# Mutating a minibinder against a SigE family sigma factor

The target is a SigE family RNA polymerase sigma factor from Micromonosporaceae.

Target sequence: MPMSQDDEFREFVTVRMDRWRRTAFLLSRDWHAADDLVSIMVGKLYWHWAKVSRAGNPEAFAQRVLTRTWLDERRRPWSRERASARLPEPSGSWASLGSSHSPQARVDDRAQLDELLGSLGPRQRAVLVLRFYLNHSVEETADLLGISVGTVKSQSARALEALRQLAASGDQR

Starting binder sequence: MRLPDLTNDELEALSGEELFALLRSPENRRGFAEAVEAVRAGDSTPEARRSIFAYVLGIMFLGEEARREDQRRAA

Modelled complex:
């Protein structure tokens, strides 16, 4: 059962691709942008693979590269950000979102999801993902984003409150 | 079933229908509200973080479901 470094790399990526795409979507709000981010990250991981696979934690490296790639692309406002992104008023709830079986209701769920993610500022969304999806500490999150610990805590609180309000809306009988 | 009784890997293995059934549960919604308050107070326990992780994951399933619907209509 000998495996080359290229075979090890391909297996590492294949097992983790879905989670990386999910992370990238939560950061970018766009599946096409998410696929672009993951493609860039995989290329950077491949370039460093010999070093990272022997001496480090390649999963942590991959997550850091994905986050850094997303941050760098946001510093190119004319080439990477969607010009039509708006922050509509939230209207969805958890109680209705996953229980729909009609095609019309699934279209409404996508609009509600986009509205929710759009109502979070990019920094609030990044903090939510890093802190609670990727399980980074407040300090790690602050370092990754280049912001203060206090800002991480305040942005976390705002993002969690928005999510709680969405979840609570399902109690309207 | 309580969301903190599941690991993140177990939560990610759920179907969207299974996950949303748990997210809609009044017990789990109360636990989420408690988890949010605990994090705000600086008491970010593993239990609180798993509850929050599950709700963030729910947002992901909604996005994935919408993408699959677009692909079916395009085919």
């Amino acid at each position: 059962m000998p495996m080359s470094q290229d075979d090890e790399f391909r297996e590492f990526v294949t097992v983790r691709m879905d989670r990386w795409r999910r992370t990238a979507f939560l950061l970018s709000r766009d599946w096409h942008a998410a696929d672009d981010l993951v493609s860039i990250m995989v290329g950077k991981l491949y370039w460093h693979w010999a070093k990272v696979s022997r001496a480090g934690n390649p999963e942590a490296f991959a997550q850091r590269v994905l986050t850094r790639t997303w941050l760098d692309e946001r510093r190119r406002p004319w080439s990477r950000e969607r010009a039509s992104a708006r922050l509509p008023e939230p209207s969805g709830s958890w109680a209705s979102l996953g229980s729909s079986h009609s095609p019309q209701a699934r279209v409404d769920d996508r609009a509600q999801l986009d509205e929710l993610l759009g109502s979070l500022g990019p920094r609030q969304r990044a903090v939510l993902v890093l802190r609670f999806y990727l399980n980074h500490s407040v300090e790690e999150t602050a370092d990754l984003l280049g912001i203060s610990v206090g800002t991480v805590k305040s942005q976390s609180a705002r993002a969690l409150e928005a999510l709680r309000q969405l979840a609570a809306s399902g109690d309207q009988r | 079933m309580r969301l903190p009784d599941l690991t993140n890997d177990e939560l990610e293995a759920l179907s969207g229908e299974e996950l949303f059934a748990l997210l809609r549960s009044p017990e789990n919604r109360r636990g989420f509200a408690e988890a949010v308050e605990a994090v705000r107070a600086g008491d970010s326990t593993p239990e609180a973080r798993r509850s929050i992780f599950a709700y963030v994951l729910g947002i992901m399933f909604l996005g994935e479901e919408a993408r699959r619907e677009d692909q079916r209509r395009a085919a």

All structures and binding effects described here are computed predictions rather than laboratory measurements.

1. Binder E12, in helix 1, forms salt bridges with target R19 and R22 and a hydrogen bond with target Y133. What does the mutation E12Y do?

Prediction: It is strongly deleterious, so the starting design remains the template, the best design so far. The candidate cannot be placed reliably on the target. Losing a negative charge beside the arginines is a plausible cause, as is the ring's bulk.

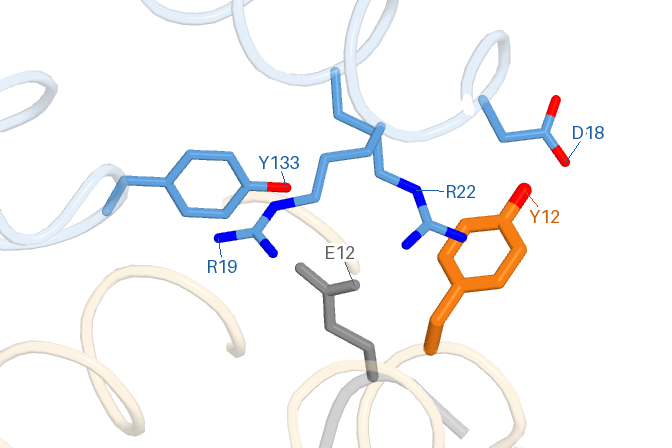
E12Y overlaid on the template's pose near target R19, R22 and Y133, with the old side chain gray, the new one orange and target residues blue. Only one of the repeated predictions is pictured each time, with dashes for its possible hydrogen bonds; some don't hold up in repeat predictions, and the text doesn't count them.

2. Binder F53, in helix 4, rests against target Y133. What if F53I accompanies E12Y, which replaces the glutamate paired with the target's arginines?

Prediction: The pair is strongly deleterious, and the binding mode is again uncertain. Since E12Y alone fares similarly, this says little about F53I.

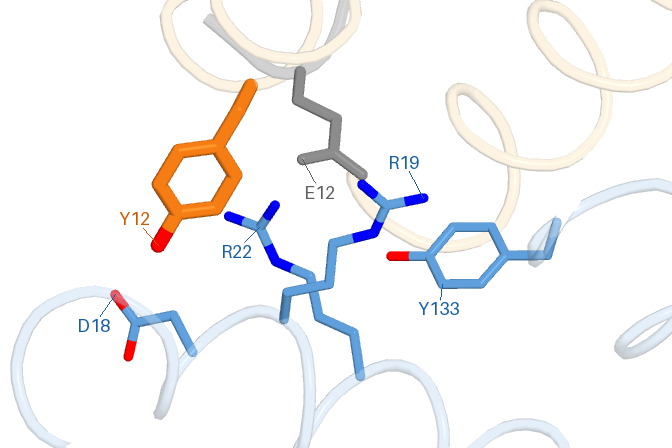
E12Y in the double mutant, overlaid on the template's pose near target R19, R22 and Y133.

3. Binder S44 sits in a loop and only grazes target R131. How does S44E fare?

Prediction: The mutation is beneficial and enters the template. E44 forms a salt bridge with target R131, probably because glutamate supplies both reach and a complementary charge. The gain comes even though binder E12 loses its packing against target R19 and its bridge to target R22.

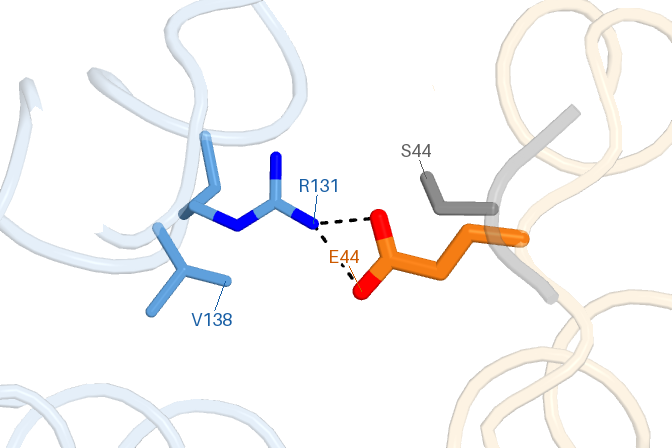
S44E with target R131 and V138.

4. In helix 4, binder Y55 lies against target W94, while binder E65 hardly reaches target R106. What follows from Y55D with E65W?

Prediction: This candidate is strongly deleterious. W65 meets target L97, but D55 has no lasting contact, the binder shifts, and its I52 leaves target F132. Replacing an aromatic neighbor of tryptophan with a short, charged group is a likely cost, though neither mutation is tested alone.

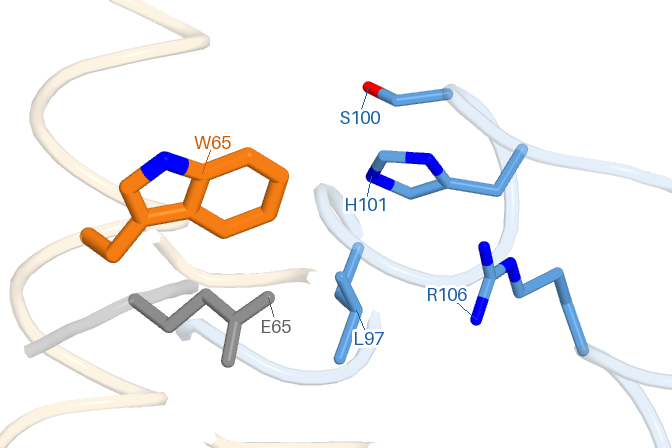
E65W with target L97, S100, H101 and R106.

5. Also in helix 4, binder V56 touches target L128 and Y133, and the backbone of binder G63 hydrogen-bonds to target W31. What is the effect of V56I with G63L?

Prediction: Together they are beneficial, and both join the template. I56 adds target F132 to its neighbors, and L63 settles against target F25. Fuller nonpolar packing may explain this, and leucine also favors a helix more than glycine does. The credit cannot be divided between them.

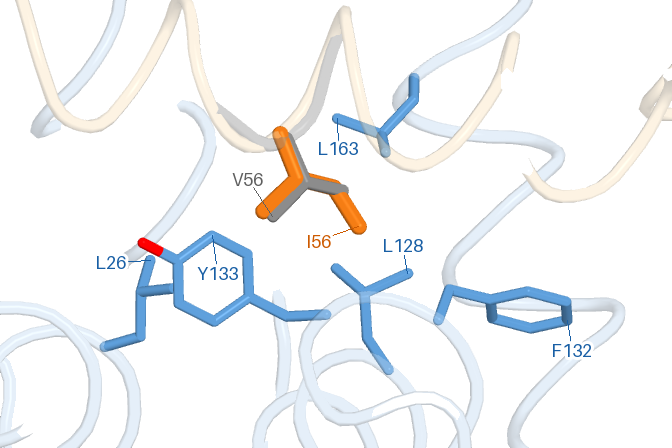
V56I with target L26, L128, F132 and Y133.

6. Binder F53 contacts target Y133, and binder L63 now contacts target F25. How does the template respond to F53N with L63V?

Prediction: The combination is deleterious. N53 only skims target F132 and Y133, while V63 touches target R22, F25, W31 and L113. The lost aromatic packing or valine's poorer fit in a helix could be responsible; a longer list of neighbors need not mean a better design.

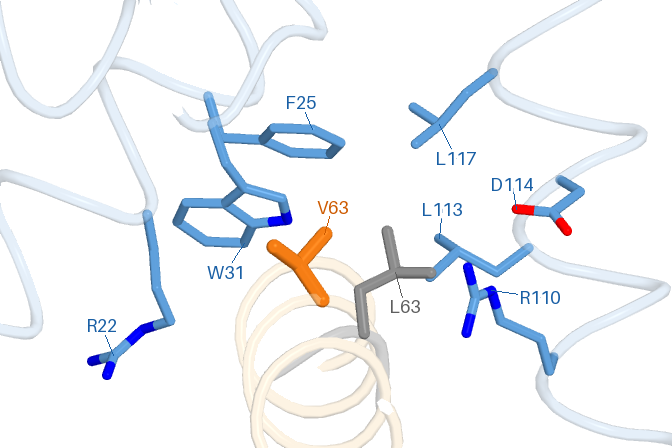
L63V with target R22, F25, W31 and L113.

7. What if binder F53, beside target Y133, gains a hydroxyl through F53Y?

Prediction: The change is neutral, and the template keeps F53. Y53 still leans on target Y133, and binder E12 gains a salt bridge to target R22 and a hydrogen bond to target Y133. Either aromatic ring seems to serve here.

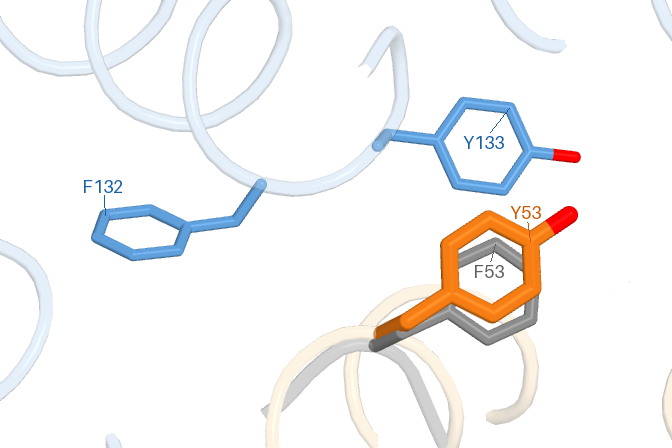
F53Y with target F132 and Y133.

8. Binder L23, in helix 2, makes only glancing contact with target W94. What happens when L23A shortens it?

Prediction: L23A is deleterious. A23 has no consistent target partner, the binder repositions, and its R24 loses contacts with target loop residues A95, S96 and L97. The leucine may help hold helix 2 in place, which would make it important despite its marginal contact.

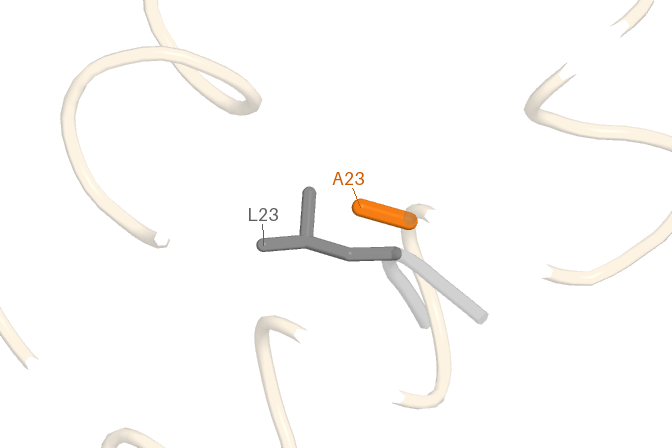
L23A, with no target residue near enough to be drawn.

9. Binder E37, in helix 3, forms a salt bridge with target R164 but lies near the negatively charged target E161. What does reversing its charge with E37R do?

Prediction: The reversal is neutral and is not kept. R37 loses the bridge and sits near the positive charge of target R164. With both charges present on this target patch, neither sign may have a clear advantage.

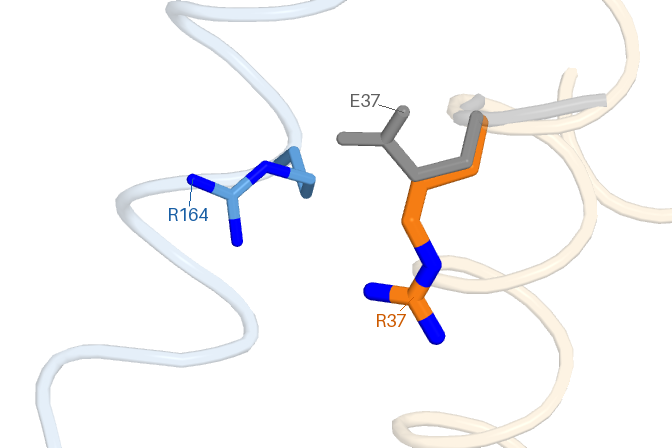
E37R with target R164.

10. Binder E64, in helix 4, lies against target W31. How does the nonpolar replacement E64L compare?

Prediction: It is deleterious. L64 still touches target W31, so the contacts do not explain the result. A negative charge may simply be better suited to the vicinity of target R22.

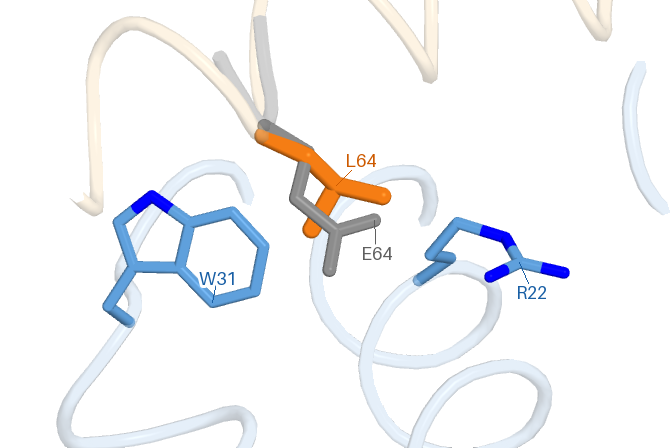
E64L with target R22 and W31.

11. Binder V39, in helix 3, nestles against target F132 and L160, while binder L57, in helix 4, just brushes target Y133. What comes of V39W with L57I?

Prediction: The result is strongly deleterious. W39 contacts target S156, A157 and L160 but no longer F132, and I57 meets target Y133. The binder moves, and its R24 loses contacts with the target's loop. Tryptophan is probably too large for this spot, although L57I may contribute.

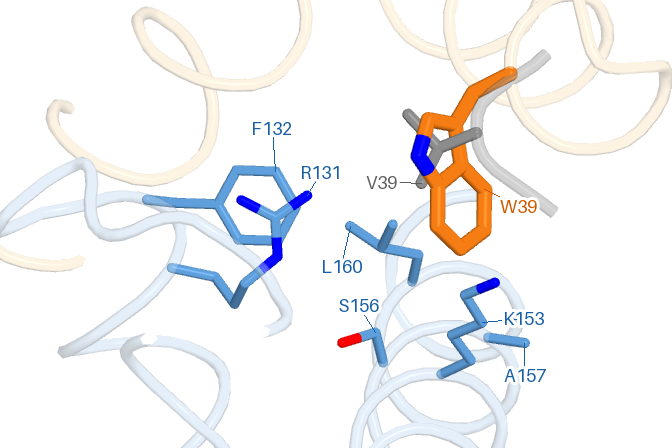
V39W with target F132, S156, A157 and L160.

12. Binder R40, in helix 3, touches target A157 and pairs with target E161, but also approaches the positive target R164. Where does R40H leave the design?

Prediction: This mutation is neutral, and R40 stays. H40 retains only the contact with target A157. Losing an attraction and a repulsion together may roughly cancel out.

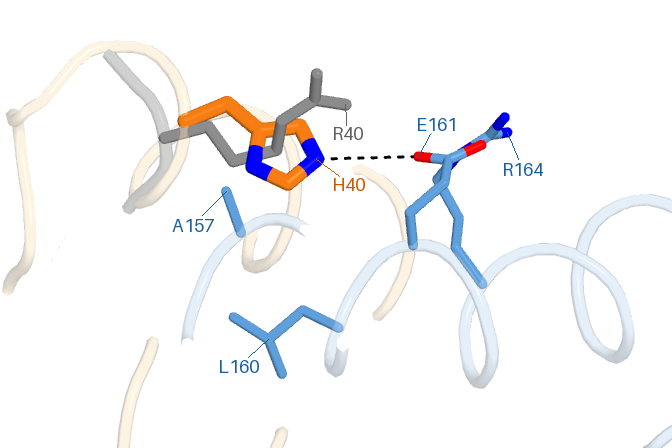
R40H with target A157, E161 and R164.

13. Binder L23 lightly touches target W94, and binder L63 sits against target F25. What about L23F with L63V?

Prediction: The pair is deleterious. F23 packs against target W94 and V63 against target F25 and L113, but binder R24 loses contacts with target S96 and L97. Both candidates containing L63V fall behind, which casts suspicion on valine without isolating its effect.

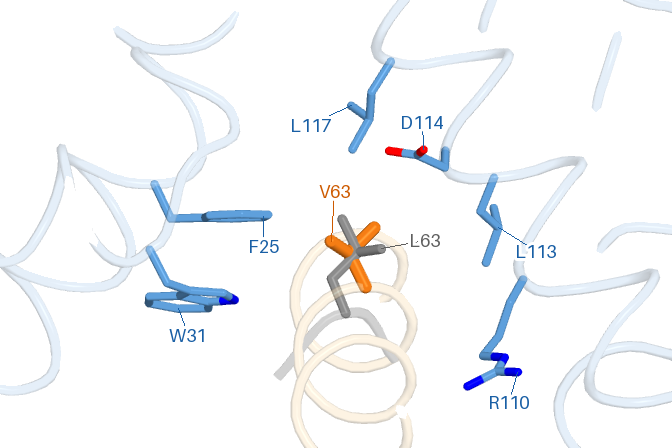
L63V with target F25, W31, R110 and L113.

14. Binder R67, in helix 4, lies on target W31 and bridges to target D35, close to the positive target R21. What does R67F bring?

Prediction: The swap is neutral and is not adopted. F67 keeps the contact with target W31. Aromatic packing and relief from repulsion may offset the missing salt bridge.

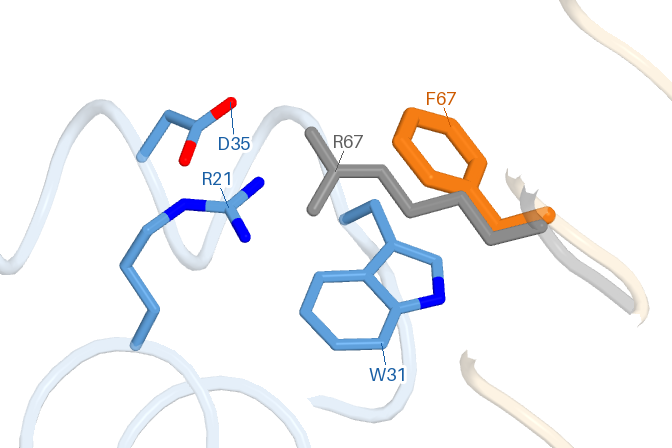
R67F with target R21, W31 and D35.

15. Binder M60, in helix 4, contacts target R22, F25, L26 and W31, while binder R40 reaches target A157 and E161. How do R40A and M60D fare together?

Prediction: They are deleterious. A40 makes no stable contact. D60 gains a salt bridge to target R22 and a hydrogen bond to target Y133, but gives up target F25, L26 and W31. Burying a charge in this largely nonpolar patch may cost more than those bonds repay, though R40A could share the blame.

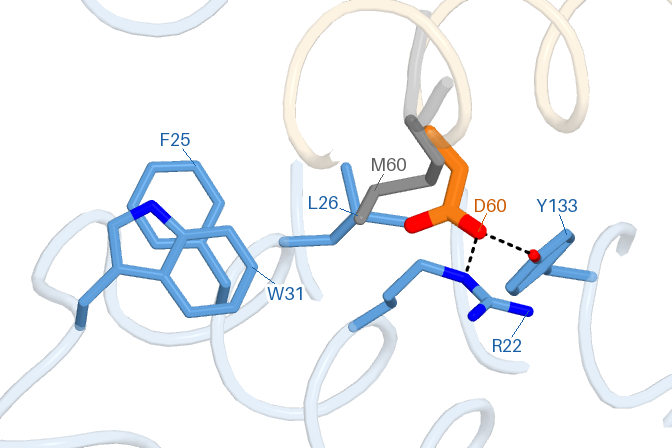
M60D with target R22, F25, L26, W31 and Y133.

16. Binder R49, in helix 4, hydrogen-bonds to target N135 and to the backbone of target R131, whose positive charge lies nearby. What is the outcome of R49Y?

Prediction: Tyrosine here is deleterious. Y49 hydrogen-bonds to target R131 and rests on target F132, but the bond to target N135 is gone. Arginine's flexible reach and hydrogen-bond donors may suit this polar edge better.

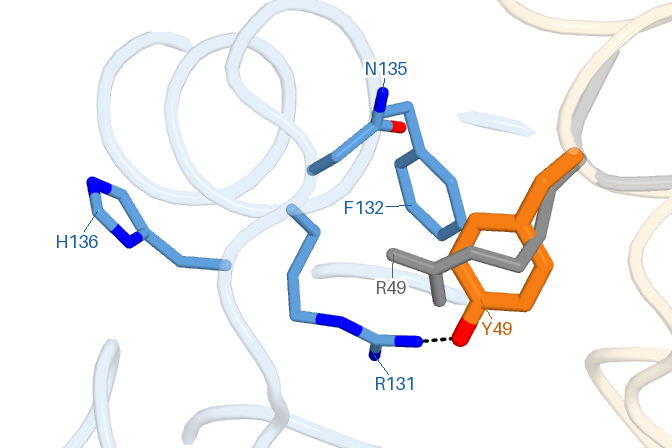
R49Y with target R131, F132 and N135.

17. Binder M60 spans target R22, F25, L26 and W31. What happens with the shorter, branched side chain of M60V?

Prediction: M60V is strongly beneficial and becomes part of the template. V60 keeps target R22 and L26 as neighbors. Binder I56 now reaches target L26, binder L57 meets target Y133, and binder D9 bridges to target R19. A compact side chain that, unlike aspartate, is nonpolar may let the surrounding residues seat more closely.

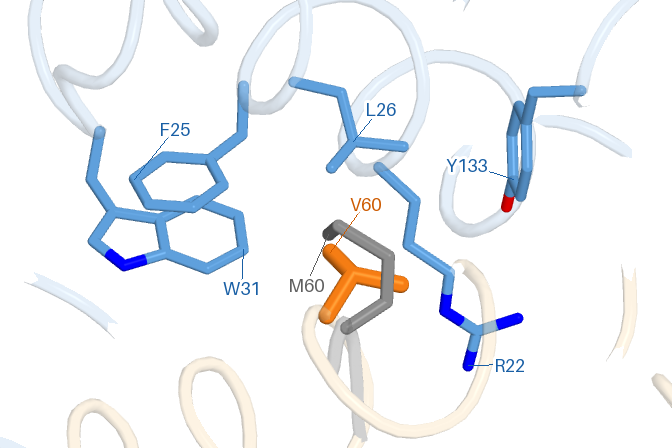
M60V with target R22, F25, L26, W31 and Y133.

18. Binder L63 now lies against target F25, R110 and L113. What does introducing a charge with L63D do?

Prediction: The mutation is deleterious, so L63 stays. D63 still touches target F25, bridges to target R110 and hydrogen-bonds to target W31, but loses target L113. Binder R67 also loses its bridge to target D35. The new polar bonds probably fail to repay the cost of stripping water from aspartate.

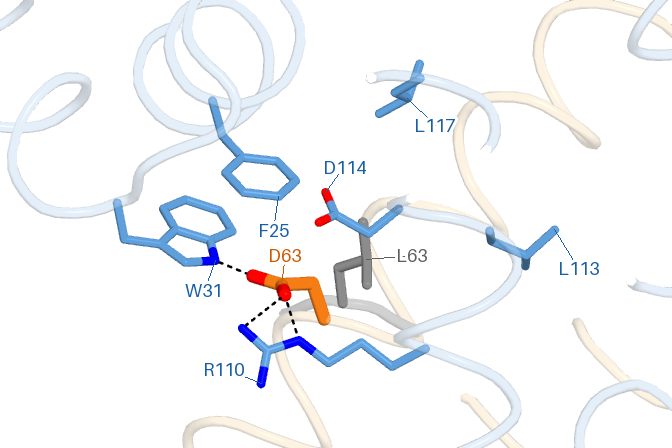
L63D with target F25, W31, R110 and L113.

The best design overall is candidate 17, which carries S44E, V56I, M60V and G63L. Relative to the start, this set is predicted to be strongly beneficial.

Final binder sequence: MRLPDLTNDELEALSGEELFALLRSPENRRGFAEAVEAVRAGDETPEARRSIFAYILGIVFLLEEARREDQRRAA

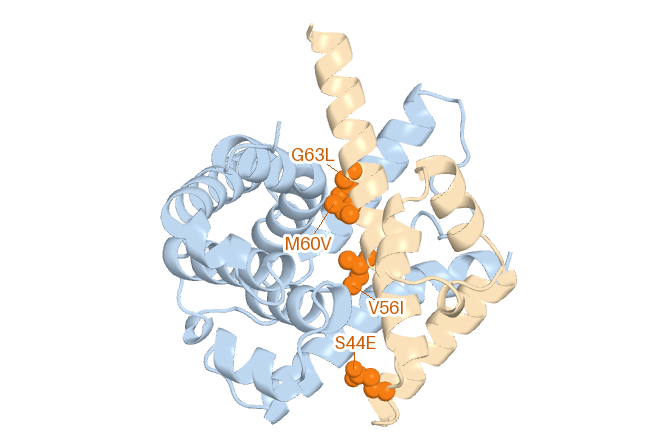
The final complex, with the target pale blue, the binder pale orange and the side chains that differ from the start as orange spheres.

For this target, the predictions favor a nonpolar face on binder helix 4. It places aromatic rings at 53 and 55 against target Y133 and W94, isoleucines at 56 and 59 among the target's leucines and aromatics, and leucine at 63 against target F25 and L113. A compact valine at binder position 60 gives the clearest gain. Binder F32, V36 and V39 extend this face along helix 3, toward target F132, L160 and L163.

Around that core, the predictions favor complementary polar residues: binder E12 by target R19, binder E44 by target R131, binder R49 by target N135, and binder E64 by target R22. Binder L23 appears to support the contacts of binder R24 with the target's loop, while binder positions 37, 40 and 67 each tolerate the single replacement tried. The modelled results argue against tyrosine at binder positions 12 and 49, alanine at 23, leucine at 64 and aspartate at 63, even though that aspartate gains a salt bridge. With less certainty, because these mutations come in pairs, they also disfavor aspartate at 55 or 60, valine at 63 and a bulky ring at 39.